# Antibody Fv variants against UPF0225 protein DBZ45_10145

The target was UPF0225 protein DBZ45_10145 from Actinomycetes.

Target sequence: MTEPEPFSGNCPCLSGEQYADCCGRFHSGSADAATAEQLMRSRYSAFVLLHADYLLKTWHPSTRPSELEIDPGLEWRRLDILSVERGGPLDTEGTVEFKAHFRQDGVRGVHHETSRFLRVDRSWYYIDAVAVAVPLYR

Starting heavy chain (HC) and light chain (LC), each numbered sequentially: VH: QVQLVQSGAEVKKPGASVKVSCKAFGYILTSYYMHWVRQAPGQGLEWVGWINPGNGKTRYAQKFQGRVTMTRDTSISTAYMELSRLRSDDTAVYYCARKYTFPYIAILAYWGQGTMVTVSS VL: DIQMTQSPSSVSASVGDRVTIACQASQSIPKWLNWYQQRPGKAPQLLIYKASTLFSGVPSRFSGSGSGTDFTLTINSLQPEDFATYYCQQTYSKPLTFGGGTKLEIK

All structures and outcomes here came from computational prediction, and none was measured.

## 1. HC Y104V and LC K94F

Judged against the starting design, the predicted hold of the HC Y104V, LC K94F variant was looser. In CDR-H3, HC Tyr104 had rested against target Phe47, Trp59 and Leu68, while LC Lys94 in CDR-L3 had formed salt bridges with target Glu67 and Glu69. The variant could not be placed reliably, so lost aromatic bulk and lost charge pairing were only plausible causes. The starting design remained the current lead.

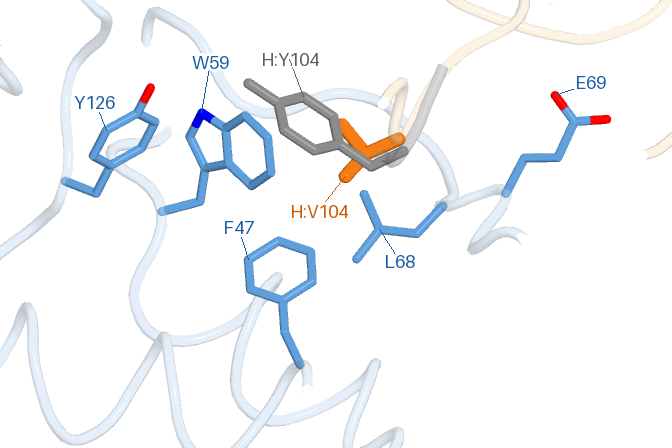
HC Y104V, with the old side chain in gray, the new one in orange, and target Phe47, Trp59, Leu68, Glu69 and Tyr126 in blue. Each close-up shows one of several predicted models, with close polar atoms joined by dashes; the text follows the consensus of the predictions, so the two can differ.

## 2. LC Y92E

The LC Y92E variant showed greatly improved predicted binding. Tyrosine at this CDR-L3 position had lain against target Arg64 and Pro65. Glutamate gave up the Arg64 contact, kept the main-chain hydrogen bonds to target Ser66, and added one from its side chain to the Ser66 backbone. This loop appeared to suit a hydrogen-bond acceptor better than a bulky ring. The variant became the current lead.

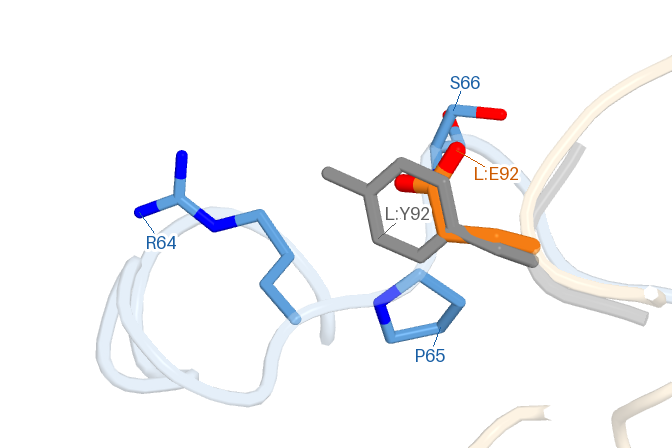
LC Y92E beside target Arg64, Pro65 and Ser66.

## 3. HC P103F and LC E92Y

Taken as a pair, HC P103F and LC E92Y were predicted to give less tight binding than the current lead. HC Pro103 in CDR-H3 had touched target Leu74 and Trp76; phenylalanine also reached Phe47 and His111 and made a main-chain hydrogen bond with Asp71. LC Tyr92, however, lacked the side-chain bond to target Ser66. Given variant 2, that reversal probably explained the decline. Neither swap was kept.

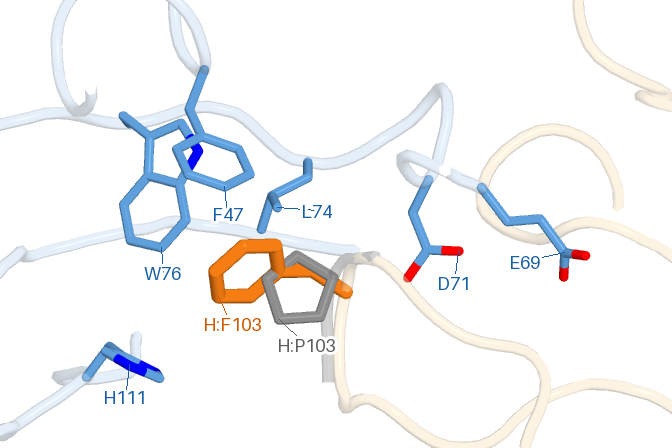
HC P103F among target Phe47, Asp71, Leu74, Trp76 and His111.

## 4. HC S31R and HC Y32F

Swapped into the current lead, HC S31R and Y32F severely impaired modelled binding. In CDR-H1, the HC Ser31 backbone had hydrogen-bonded to target Gly73 and Gln104, and HC Tyr32 had leaned on Gln104. No dependable structure emerged for the variant. A long arginine may have crowded this close backbone approach, but its effect could not be separated from the loss of the tyrosine hydroxyl. Both swaps were dropped.

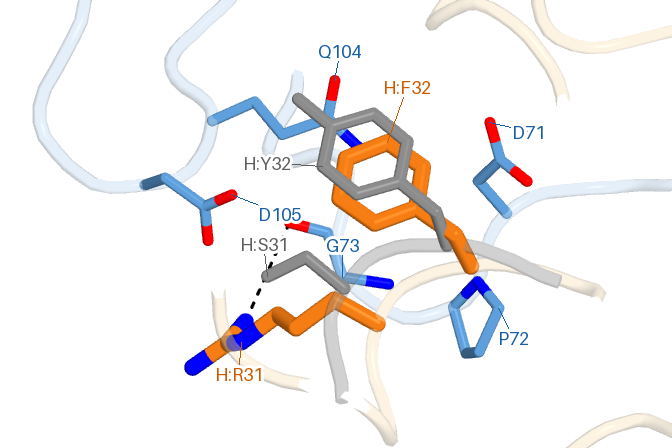
HC S31R and Y32F near target Gly73, Gln104 and Asp105.

## 5. HC N52Y and HC K99R

When HC N52Y and K99R were applied, predicted binding went up. HC Tyr52 in CDR-H2 met target Pro72 as asparagine had, probably offering the proline ring a broader face. In CDR-H3, HC Arg99 kept the hydrogen bond to the target Glu69 backbone but lost lysine's salt bridge with Asp71.

Target Glu69 gained a hydrogen bond from HC Trp50 and a salt bridge from HC Arg59, while HC Ser31 and Tyr33 shed some contacts. Either swap could have driven the gain, and both entered the current lead.

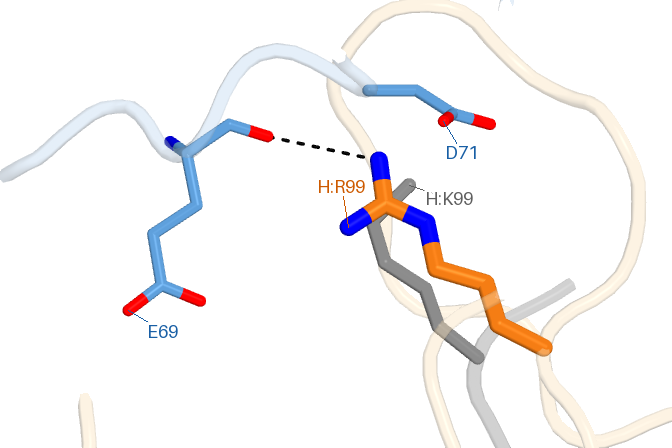
HC K99R with target Glu69 and Asp71.

## 6. HC Y104N and LC K31H

Compared with the current lead, the HC Y104N, LC K31H variant had a looser computed hold. HC Asn104 still touched target Trp59 but no longer reached Phe47 or Leu68. LC position 31, in CDR-L1, made no lasting contact with either side chain. The binder shifted, and HC Ile28 came away from target Asp105. As in variant 1, the result was consistent with a hydrophobic patch that favored a large ring at HC 104. The lead was unchanged.

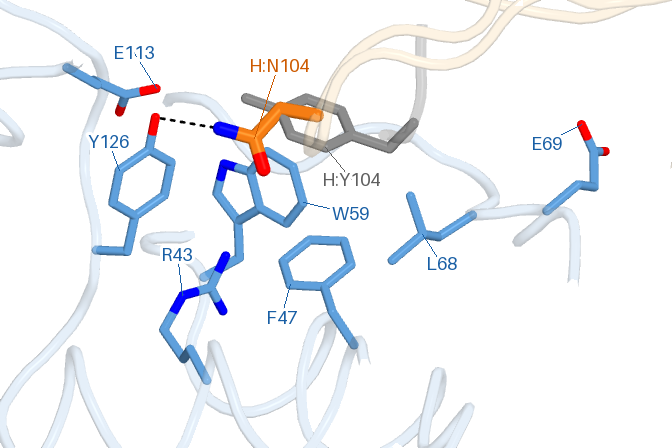
HC Y104N facing target Phe47, Trp59 and Leu68.

## 7. HC Y32E and HC F102S

The HC Y32E, F102S variant showed sharply reduced predicted binding. HC Tyr32 had sat against target Gln104 and Asp105, and HC Phe102 in CDR-H3 had covered target His111, Val132 and Val134. The new complex was too uncertain to interpret. On chemical grounds, glutamate might have been repelled by Asp105, and serine offered little to the two valines. Neither swap went forward.

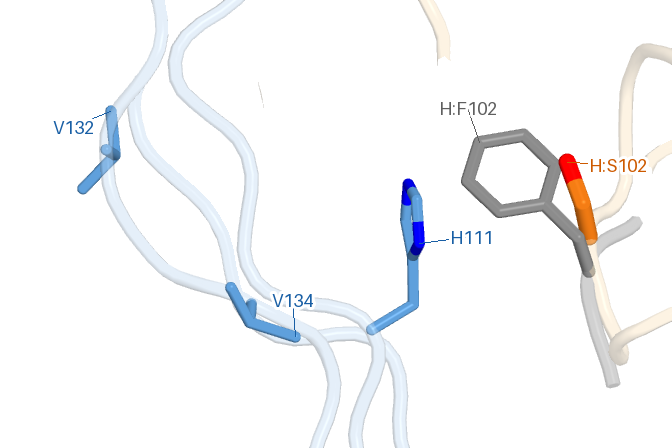
HC F102S with target His111, Val132 and Val134.

## 8. HC T101R and LC S93G

The variant carrying HC T101R and LC S93G was expected to bind less tightly than the current lead. In CDR-H3, HC Arg101 preserved threonine's contacts with target Phe102 and Gln104, and added Leu74 packing and an Asp71 salt bridge. LC Ser93 in CDR-L3 had only grazed target Ser66 and Glu67, and glycine grazed Ser66 alone.

The binder moved, however, and HC Ser31, Tyr32 and Tyr33 each lost a contact. Making room for arginine, or loosening CDR-L3 with glycine, may have cost more than the new salt bridge returned. Both were set aside.

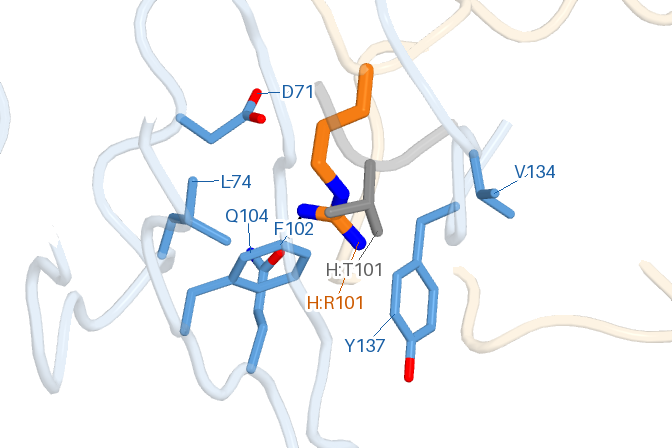
HC T101R among target Asp71, Leu74, Phe102 and Gln104.

## 9. HC Y27R and HC Y100T

Introduced into the current lead, HC Y27R and Y100T left modelled binding about the same. HC Tyr27 in CDR-H1 had merely brushed target Asp105, and its replacement lay near the like-charged target Arg138. HC Tyr100 in CDR-H3 had skimmed target Val134 and Leu136, whereas threonine found no stable partner. Both tyrosines seemed peripheral in this lead, which was retained.

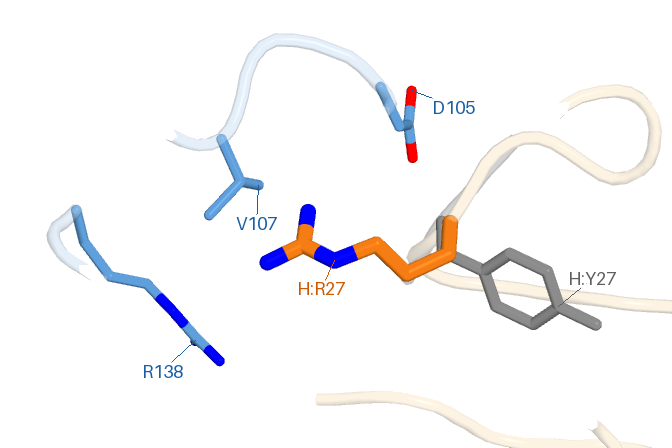
HC Y27R near target Asp105, Val107 and Arg138.

## 10. HC Y33K

With HC Y33K applied, computed binding fell steeply. Lysine at this CDR-H1 position still touched target Pro72 and formed a salt bridge with Glu69. HC Arg99 also paired with target Glu69 and Asp71, but HC Trp50 and Arg59 lost their grip on Glu69. The new charge pairs apparently could not replace an aromatic ring on Pro72 and the existing network around Glu69. The lead kept HC Tyr33.

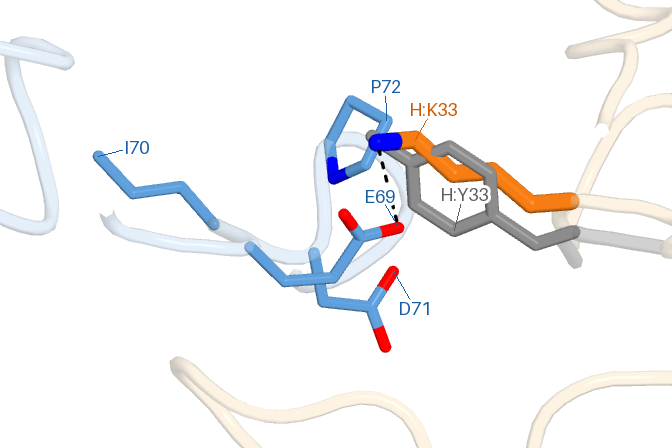
HC Y33K alongside target Glu69, Ile70, Asp71 and Pro72.

## 11. HC I28T and LC E92D

Judged against the current lead, the HC I28T, LC E92D variant had a firmer predicted hold. In CDR-H1, HC Thr28 kept the main-chain bond to target Asp105 and replaced isoleucine's packing with a hydrogen bond, a natural match for a carboxylate. LC Asp92 retained glutamate's contacts and added backbone pairing with target Ser66 and Glu67, perhaps because the shorter side chain let the loops settle closer.

Elsewhere, HC Tyr33 and Tyr52 gained bonds to the backbones of target Ile70 and Gly73, respectively, while HC Phe102 left its patch. The swaps were not tested separately, and both joined the current lead.

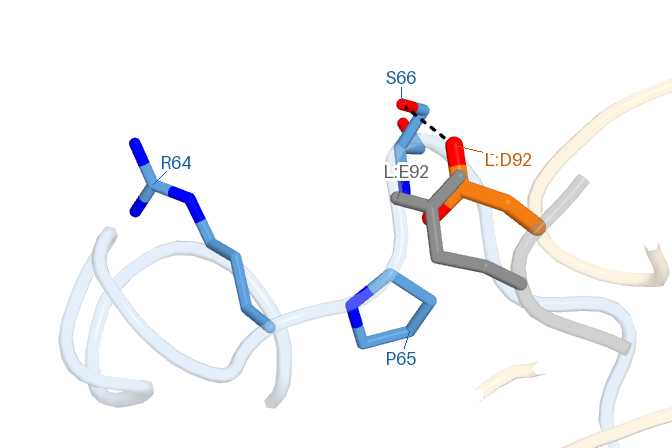
LC E92D beside target Arg64, Pro65 and Ser66.

## 12. HC Y32F and HC Y52A

The HC Y32F, Y52A variant showed reduced binding in the prediction. HC Phe32 lay against target Gln104 and Asp105 much as tyrosine had. HC Ala52 lost both the packing on target Pro72 and the bond to the Gly73 backbone, making that truncation the likelier, though unproven, cause. Neither swap was adopted.

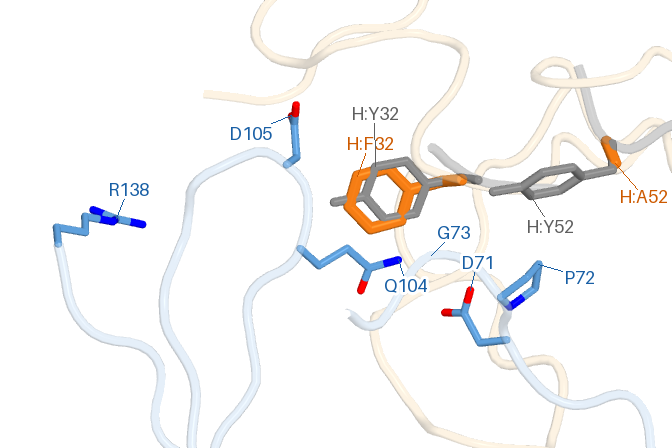
HC Y32F and Y52A with target Pro72, Gly73, Gln104 and Asp105.

## 13. HC W50Y and LC P30N

Placed in the current lead, HC W50Y and LC P30N impaired predicted binding. In CDR-H2, HC Tyr50 reproduced tryptophan's packing and hydrogen bond with target Glu69. In CDR-L1, LC Asn30 stayed against target Thr63 and added a bond to the Ser62 backbone. These local contacts did not explain the decline, although the loss of the HC Tyr33 and Tyr52 bonds to the target backbone may have contributed. The lead stayed as it was.

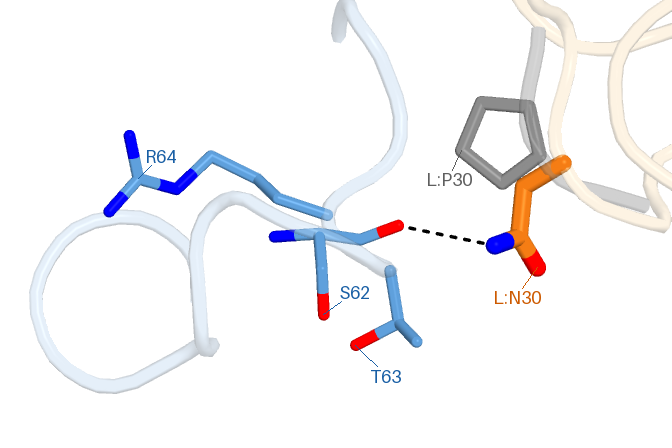
LC P30N next to target Ser62, Thr63 and Arg64.

## 14. HC Y32W and HC Y52H

Once HC Y32W and Y52H were applied, modelled binding went down. HC Trp32 maintained the contacts with target Gln104 and Asp105. HC His52 still met target Pro72 but made no bond to Gly73, plausibly because it lacked tyrosine's reach. A cost from the bulkier tryptophan could not be excluded, and both swaps were discarded.

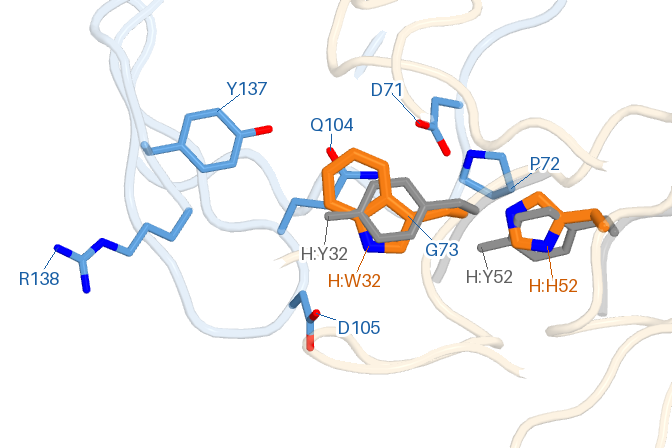
HC Y32W and Y52H near target Pro72, Gly73, Gln104 and Asp105.

## Final design and target preferences

The best design was variant 11, which differed from the start by HC I28T, N52Y and K99R and LC Y92D. It was predicted to bind far better than the starting design, and its interface was modelled with confidence.

Final sequences: VH: QVQLVQSGAEVKKPGASVKVSCKAFGYTLTSYYMHWVRQAPGQGLEWVGWIYPGNGKTRYAQKFQGRVTMTRDTSISTAYMELSRLRSDDTAVYYCARRYTFPYIAILAYWGQGTMVTVSS VL: DIQMTQSPSSVSASVGDRVTIACQASQSIPKWLNWYQQRPGKAPQLLIYKASTLFSGVPSRFSGSGSGTDFTLTINSLQPEDFATYYCQQTDSKPLTFGGGTKLEIK

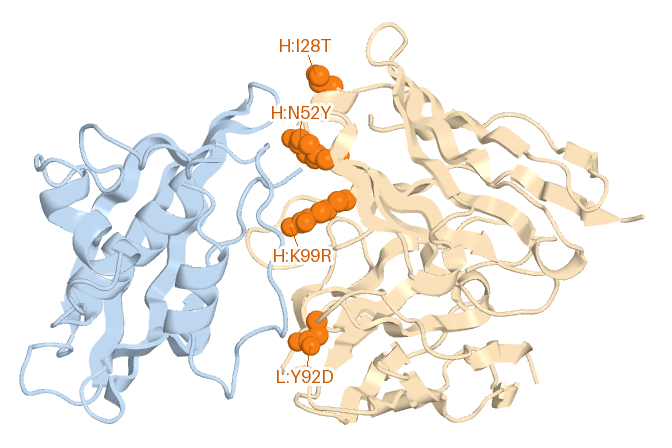
The whole final complex, with the target in pale blue, the binder in pale orange and side chains that differ from the start as orange spheres.

The predictions favored close engagement of the target loop from Thr63 to Gly73. The clearest preference was for an acidic residue over tyrosine at LC 92, hydrogen-bonded to target Ser66. Target Glu67 and Glu69 were met by positive HC Arg59 and LC Lys94, with HC Trp50 and Arg99 also bonding to Glu69. Tyrosines at HC 33 and 52 supplied rings for target Pro72 and hydroxyls for the backbone on either side.

Beyond that loop, the favored design placed aromatic HC Tyr104 on target Phe47 and Trp59, and nonpolar HC Pro103 on Leu74 and Trp76. Small polar threonines at HC 28 and 101 bonded to target Asp105 and Gln104, respectively, with HC Tyr32 packed against both target residues.

The predictions argued directly against lysine at HC 33. From paired swaps only, they also disfavored smaller residues at HC 52 and 104, arginine at HC 31 or 101, and replacing HC Tyr32. Added salt bridges brought no predicted benefit when neighboring contacts were lost along the way.